Designing an antibody Fv against a putative pre-16S rRNA nuclease

The binder covers an exposed loop, the strand that follows it and a neighboring helical face, a surface that mixes hydrophobic and charged side chains. The target is a putative pre-16S rRNA nuclease from a candidate division Zixibacteria bacterium.

Target sequence: MLTVLMLHMANGLRIYLRMRIMAIDFGTKKIGLAFTDPTLSFVSRTLTLRVKSEKEAAQKAVEFVSSEDVHKIILGYPLNDDGTKSEMTHRVEDFRKRLEQLVDIEIEYSDERYTSEEAEKYLHQMGKSIKGNKNRIDAISAALILNDYLGEQRR

Starting design: VH: EVQLLESGGGLVQPGGSLRLSCAASGFTFFDLLDSWVRQAPGKGLEWVSAIIVLGGYTYYADSVKGRFTISRDNSKNTLYLQMNSLRAEDTAVYYCVKLYGKLDEILGDYEESWGRGTTVTVSS VL: QSVLTQPPSVSEAPGQRVTIACSGSSSNIEGGFVSWYQQLPGKAPTLLIYYNDERASGVSDRFSGSKSGTSASLAISGLQSEDEADYYCAARVNKSPYTVFGGGTKVTVL

The predicted pose of the binder on its target:
């Protein structure tokens, strides 16, 4: 995994336009990442990373900030349906603190209460089983977070 | 790896309608953006319309806005262009263009594929 | 829509180098990314260059792209008869999937 990321770091060091936005769907064992294209037009890349800890999750996410020329992070904010905080909300808040210790770029929360349900709906519409594609849920959820942010900016 | 095949072109009178289809085959990890680009005889390329696959946001060139409608059937992985109120200046080869991710577990950029095109002729 | 400006034609002897200029504006080329397409006679366009200077898969290193300010350039070195084609620059308008194209440049191999 790190070897593949280092190959992309070499490509990401080309400095023509350093304006990508990265979304994070945080989880304790996996994180979903999504990136805009350099013109901020649409979601152009997604991936899922396995992590052993919140510390490792933050370290890996920050490696992408440098290699993908990211200037802003959109962090999913998993409130309960009634708008109150959950245990995962508090873990995301702790994760944000770790990110802030490692990077000096803007971090903004985005509501993600329904993104997993939408990700499953997308897979179903594409004729793909949820059971065989669980690793894609996190990546698609991150893409939904980012796509909603981009939609708000286009207004 | 992804193959695109347009269909639905033909000869139509001004004011008529056609529906173009673009069938995609081959593996994609994540479909990003589908577009229609046209080329009038002896002329250059002109962007017509695009749809962002996740979320379904649609975009149109001013020359076709209100007359053309882009859509997708996700279950068939097929892109459509409904063309109404056709004019002589809509005469062109219409190309389907797909931007997609083909890698599952490694970070990669998107790929771009073009179809062979389908010809629309608007003539009395 | 913004129209990118290309010379209508360029020509050169086999083995030589040609460059194709593409002029735009701050709202397309300078603020965005440039792509280049090759269209062989009677064929659909194919992507040569994206992100200003990245070659598409399978594209010869004889093709190179560059960008400076509101202008972009495609260079073809070691010109061969099979390079006779129309070449289009394109740029995505900022924060939109809307694409503007240049008028095309016909390359002739003398």
């Amino acid at each position: 995994m790190l070897t593949v990321l280092m190959l992309h770091m070499a490509n990401g060091l080309r400095i023509y336009l350093r304006m990508r936005i990265m979304a994070i769907d945080f989880g304790t064992k996996k994180i979903g990442l999504a990136f805009t294209d350099p013109t901020l037009s649409f979601v152009s890349r997604t991936l899922t990373l396995r992590v052993k800890s919140e510390k490792e999750a933050a370290q890996k996410a920050v490696e992408f900030v440098s290699s993908e020329d990211v200037h802003k992070i959109i962090l999913g904010y998993p409130l309960n349906d009634d708008g109150t905080k959950s245990e995962m909300t508090h873990r995301v808040e702790d994760f944000r603190k770790r990110l802030e210790q490692l990077v000096d770029i803007e971090i903004e929360y985005s509501d993600e209460r329904y993104t997993s349900e939408e990700a499953e709906k997308y897979l179903h519409q594409m004729g793909k089983s949820i059971k065989g594609n669980k690793n894609r849920i996190d990546a698609i959820s991150a893409a939904l977070i980012l796509n909603d942010y981009l939609g708000e900016q286009r207004r | 790896e992804v193959q695109l095949l347009e269909s639905g072109g033909g000869l139509v009178q001004p004011g008529g309608s056609l529906r173009l289809s673009c069938a995609a085959s081959g593996f994609t990890f994540f479909d990003l953006l589908d577009s229609w680009v046209r080329q009038a005889p002896g002329k250059g390329l002109e962007w017509v319309s695009a749809i962002i696959v996740l979320g379904g946001y649609t975009y149109y060139a001013d020359s076709v806005k209100g007359r053309f409608t882009i859509s997708r059937d996700n279950s068939k992985n097929t892109l459509y262009l409904q063309m109404n109120s056709l004019r002589a200046e809509d005469t062109a080869v219409y190309y389907c263009v797909k931007l997609y991710g083909k890698l599952d577990e490694i970070l990669g950029d998107y790929e771009e594929s073009w179809g062979r095109g389908t010809t629309v002729t608007v003539s009395s | 829509q913004s129209v990118l400006t290309q010379p209508p034609s360029v020509s050169e002897a086999p083995g030589q180098r040609v460059t194709i200029a593409c002029s735009g504006s701050s709202s397309n080329i300078e603020g965005g990314f440039v792509s280049w397409y090759q269209q062989l006679p009677g064929k659909a366009p194919t992507l040569l260059i994206y992100y200003n200077d990245e070659r598409a898969s399978g594209v010869s290193d004889r093709f190179s792209g560059s960008k400076s300010g509101t202008s972009a350039s495609l260079a073809i070195s070691g010109l061969q008869s099979e390079d006779e084609a129309d070449y289009y620059c394109a740029a995505r308008v900022n924060k939109s999937p809307y694409t503007v194209f240049g008028g095309g440049t016909k390359v002739t191999v003398l």

Binder residues are marked VH or VL, and all others belong to the target. Numbering is sequential along each chain. All structures and binding effects here come from calculation and await testing at the bench. Each variant is built on the reference, the best design so far, and compared with it.

1. What does VH L103E do, at a CDR-H3 leucine with no lasting target contact? Predicted affinity rises sharply, and this variant becomes the reference. The glutamate finds no steady partner either. Elsewhere, VH F27 meets K128 and S129, and VH T28 forms a backbone hydrogen bond with S129, while contacts from VH L33 to F42, VH S75 to Q125 and VH Y110 to S44 disappear. A charged residue may suit an exposed site better than leucine, but no direct contact explains the gain.

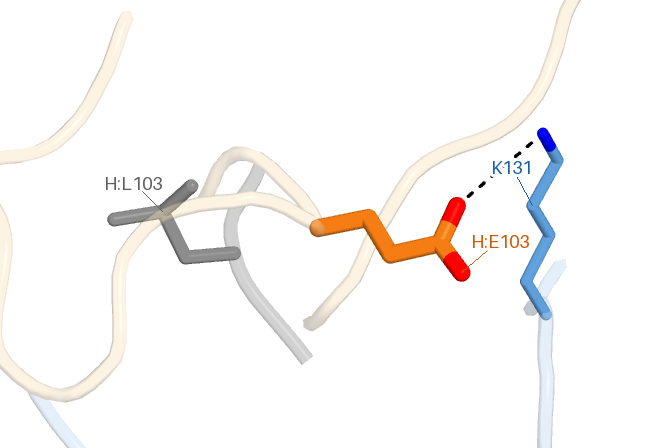
VH L103E near K131, with the old side chain in gray, the new one in orange and the target in blue. These views use one predicted model apiece and draw its polar contacts as dashes; only those that persist from model to model count as bonds in the text.

2. How does VH Y57F/VL R92Q fare, given that the CDR-H2 tyrosine touches N147 and hydrogen-bonds to D148, and the CDR-L3 arginine rests on F42? The pair is strongly disfavored by the calculation. No reliable bound structure emerges. Phenylalanine lacks the hydroxyl that could bond to D148, but this variant alone cannot apportion the loss.

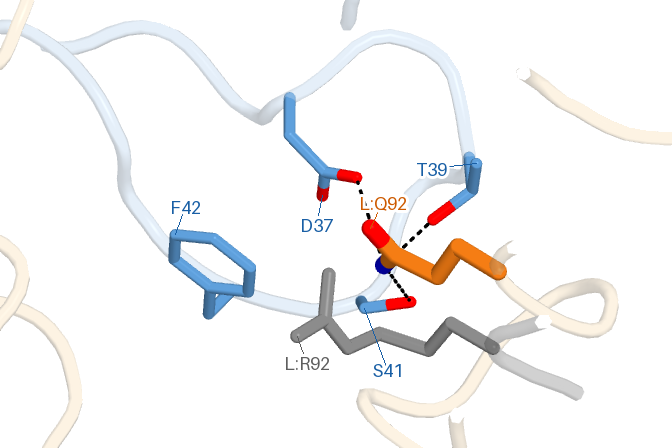
VL R92Q with D37, T39, S41 and F42.

3. What happens with VL R92Q alone, replacing the arginine that lies against F42? Predicted affinity falls. Glutamine hydrogen-bonds to T39 and S41 but leaves F42, suggesting that these bonds do not make up for a long side chain covering the ring. The larger loss in variant 2 implies that VH Y57F also carries a cost, at least in that pairing.

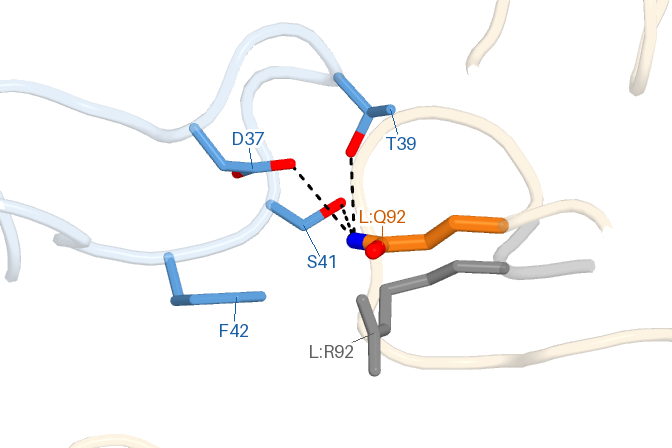
VL R92Q beside the target loop residues D37, T39, S41 and F42.

4. What follows from VL Y51W, which enlarges the CDR-L2 ring touching P38? The variant is predicted to bind much more weakly. Its placement on the target is too uncertain to read contacts from. The broad, rigid indole may fit poorly beside this loop.

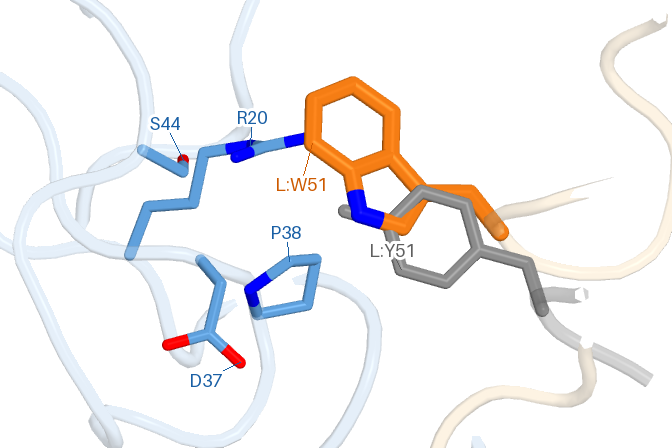
VL Y51W with R20, D37, P38 and S44.

5. How does VH D109T compare, where the CDR-H3 aspartate forms a salt bridge with R45? The calculation disfavors it. Threonine makes no persistent target contact, and the loss of the charge pair is the likely cause, although CDR-H1 contacts also shift.

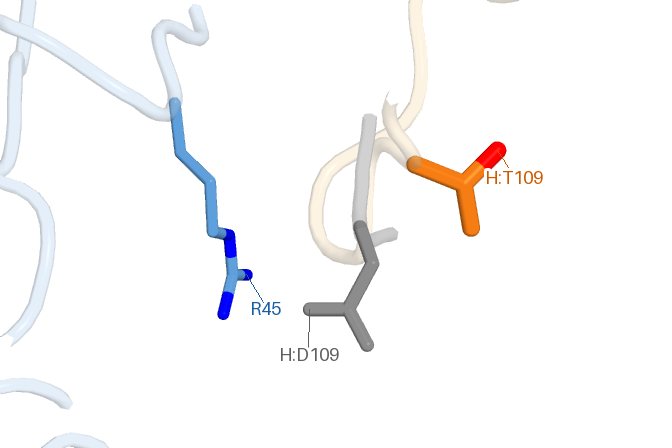
VH D109T next to R45.

6. What comes of VL Y51R/E54Q in CDR-L2, where the tyrosine touches P38 and the glutamate has no regular target partner? Predicted affinity rises, and both substitutions join VH L103E in the reference. VL R51 gives up P38 and sits near the like-charged R20, while VL Q54 stays unengaged. VH F27 and VH T28 release S129, VH F27 also leaves K128, and backbone hydrogen bonds form from VH T28 and VH F29 to K128 and from VH S75 to Q125. The local contacts do not explain the gain, and neither substitution can be credited alone.

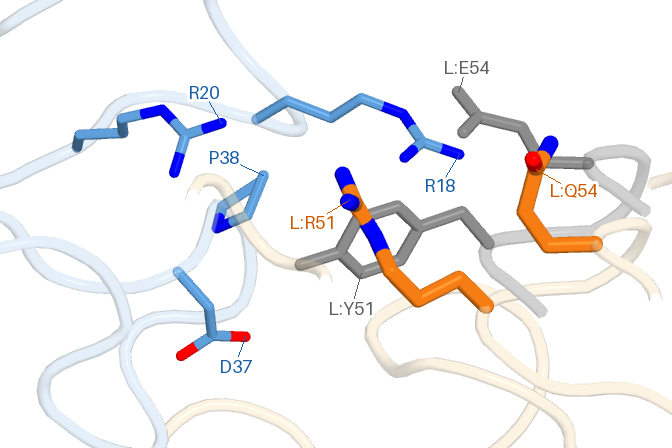
VL Y51R/E54Q with R18, R20, D37 and P38.

7. What is the effect of VH F27N/VL P97R, when the CDR-H1 phenylalanine now has no stable target contact and the CDR-L3 proline lies against R154? Predicted affinity falls steeply. The calculation yields no trustworthy complex. Arginine might repel R154, or losing proline might loosen the loop, but the VH substitution could also be responsible.

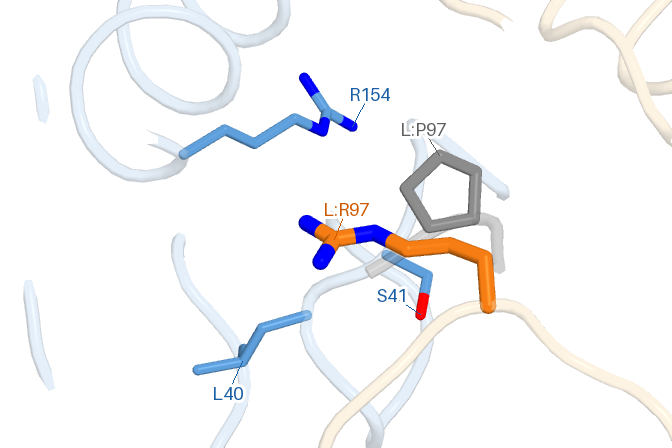
VL P97R with L40, S41 and R154.

8. How does VH Y57T turn out, replacing a ring that now lies along N147, D148 and G151 and hydrogen-bonds to D148? It is predicted to bind more weakly. Threonine keeps none of these contacts, probably because it is too short to reach the helix. Together with variant 2, this suggests a use for both the tyrosine ring and its hydroxyl.

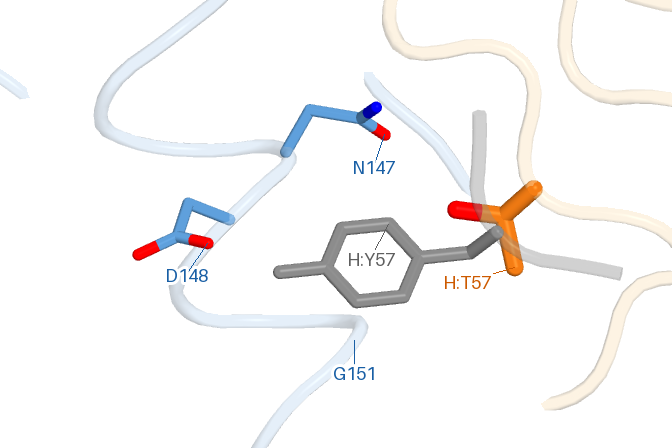
VH Y57T with N147, D148 and G151.

9. What does VL K95L do, at a CDR-L3 lysine that touches L40 and hydrogen-bonds through its backbone to T39 and R154? It is heavily disfavored by the calculation. Leucine retains the L40 and R154 contacts, but its bond to T39 is lost, as is the one from VL N94. A branched side chain may disturb how the two loops meet.

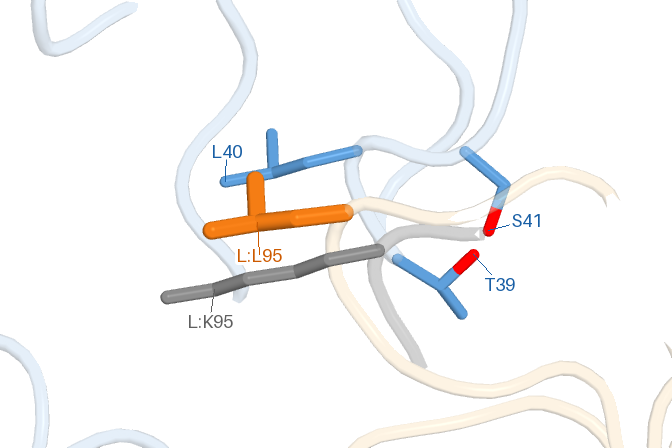
VL K95L with T39, L40 and S41.

10. What about VL F33N/K95S, which changes the same lysine along with a CDR-L1 phenylalanine resting on P38 and T39? There is a large fall in predicted affinity. Asparagine only grazes those two residues. Serine preserves the backbone bonds and adds a bond to T39, but loses L40. Reduced nonpolar contact at either site could account for the result.

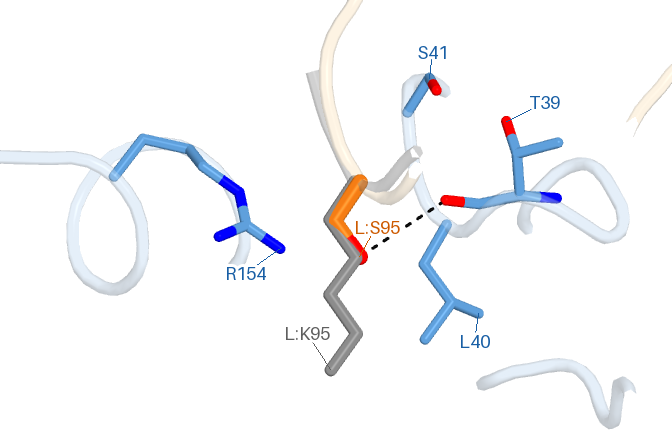
VL K95S with T39, L40, S41 and R154.

11. How does VL K95A fare, trimming the side chain beside L40 to a methyl group? This variant is predicted to bind far more weakly. No dependable binding arrangement is found. Since leucine also does poorly, the site seems to need more than a hydrophobic group, perhaps lysine's unbranched length or its charge.

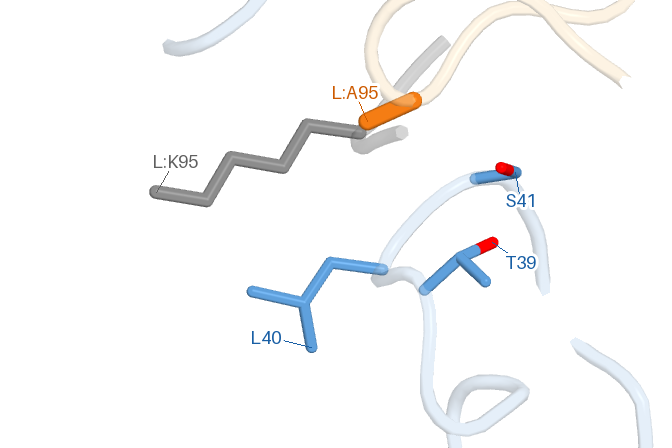
VL K95A with T39, L40 and S41.

12. What results from VL F33I/S96G, where the phenylalanine covers P38 and T39 and the CDR-L3 serine's backbone bonds to S41? Predicted affinity falls. Both new residues keep those contacts. Elsewhere, gains such as a salt bridge from VL R92 to D37 accompany losses such as the bond from VL N94 to T39. Isoleucine may fit less closely, or glycine may make the loop too flexible, but the contacts do not settle it.

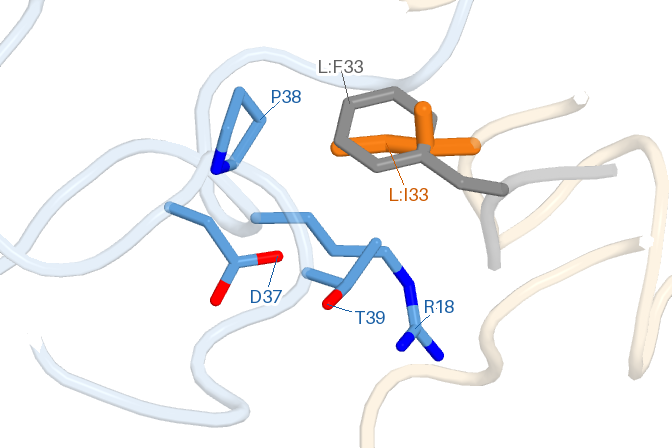
VL F33I with R18, D37, P38 and T39.

13. What happens with VH L54S, at a CDR-H2 leucine that sits among Y122, I140, A143 and L144 and bonds through its backbone to N147? The calculation strongly disfavors it. The binder can no longer be placed with confidence. A small polar serine probably leaves this hydrophobic patch between helices unfilled.

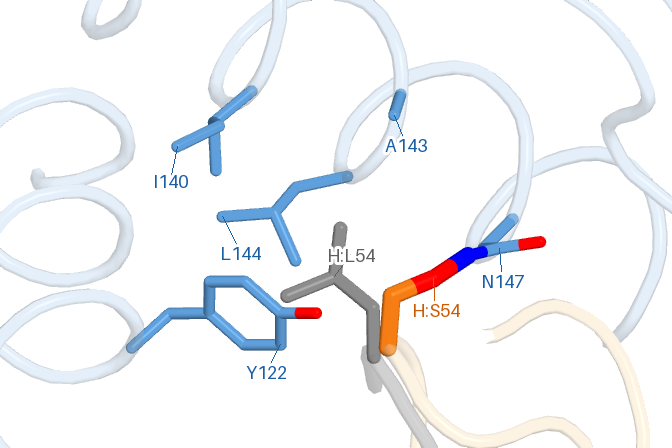
VH L54S with Y122, I140, A143, L144 and N147.

14. How does VL N94F compare, replacing a CDR-L3 asparagine that hydrogen-bonds to the backbone of T39? It is predicted to bind more tightly and becomes the reference. Phenylalanine lies against T39 and L40, VH F30 gains contact with I140, and VL R51 is no longer close to R20. The added nonpolar contact plausibly outweighs the lost hydrogen bond.

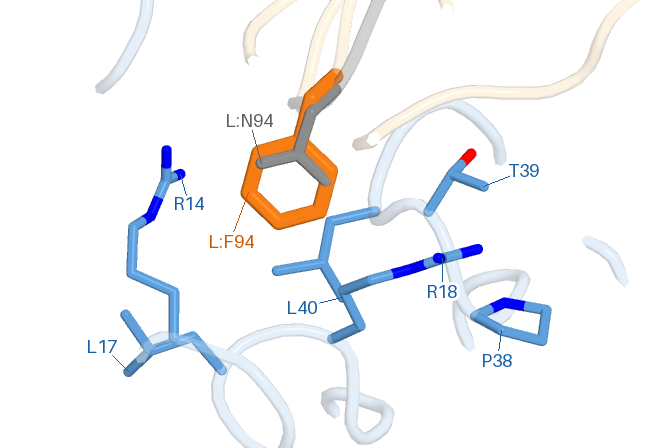
VL N94F with R14, L17, R18, P38, T39 and L40.

The best design overall carries VH L103E and VL Y51R/E54Q/N94F. It is predicted to bind much more tightly than the starting design, and its interface is modelled with confidence.

Final design: VH: EVQLLESGGGLVQPGGSLRLSCAASGFTFFDLLDSWVRQAPGKGLEWVSAIIVLGGYTYYADSVKGRFTISRDNSKNTLYLQMNSLRAEDTAVYYCVKLYGKEDEILGDYEESWGRGTTVTVSS VL: QSVLTQPPSVSEAPGQRVTIACSGSSSNIEGGFVSWYQQLPGKAPTLLIYRNDQRASGVSDRFSGSKSGTSASLAISGLQSEDEADYYCAARVFKSPYTVFGGGTKVTVL

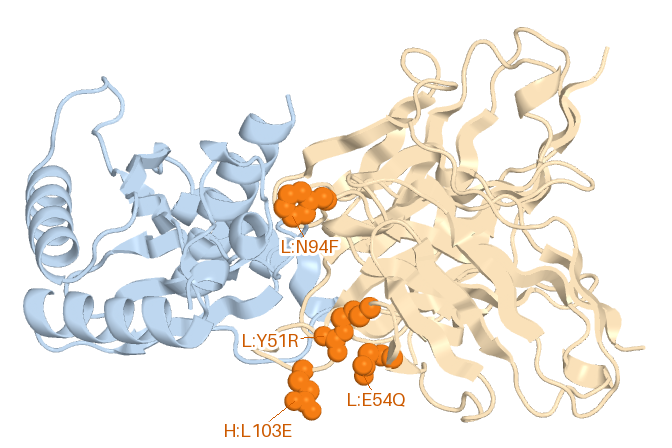
The whole final complex, with the target in pale blue, the binder in pale orange and the side chains that differ from the start as orange spheres.

On the target's helical face, the predictions favor a hydrophobic side chain at VH 54, where leucine meets Y122, I140, A143 and L144, and a tyrosine at VH 57 that reaches D148. Along the loop from P38 to F42, they favor long or aromatic side chains: VL R92 against F42, VL F94 against T39 and L40, and VL K95 against L40 with its backbone bonded to T39. Keeping VH F27 and VL F33, S96 and P97 is prudent, although each is changed only as part of a pair.

The calculation also prefers glutamate to leucine at VH 103 and aspartate to threonine at VH 109, though neither acid has a steady target contact in the final model. The VL Y51R/E54Q pair is favored for reasons that remain unclear. The predictions argue against small polar residues at VH 54 or 57, tryptophan at VL 51 and replacement of the lysine at VL 95. On the target loop, they weigh against trading side-chain packing for extra hydrogen bonds.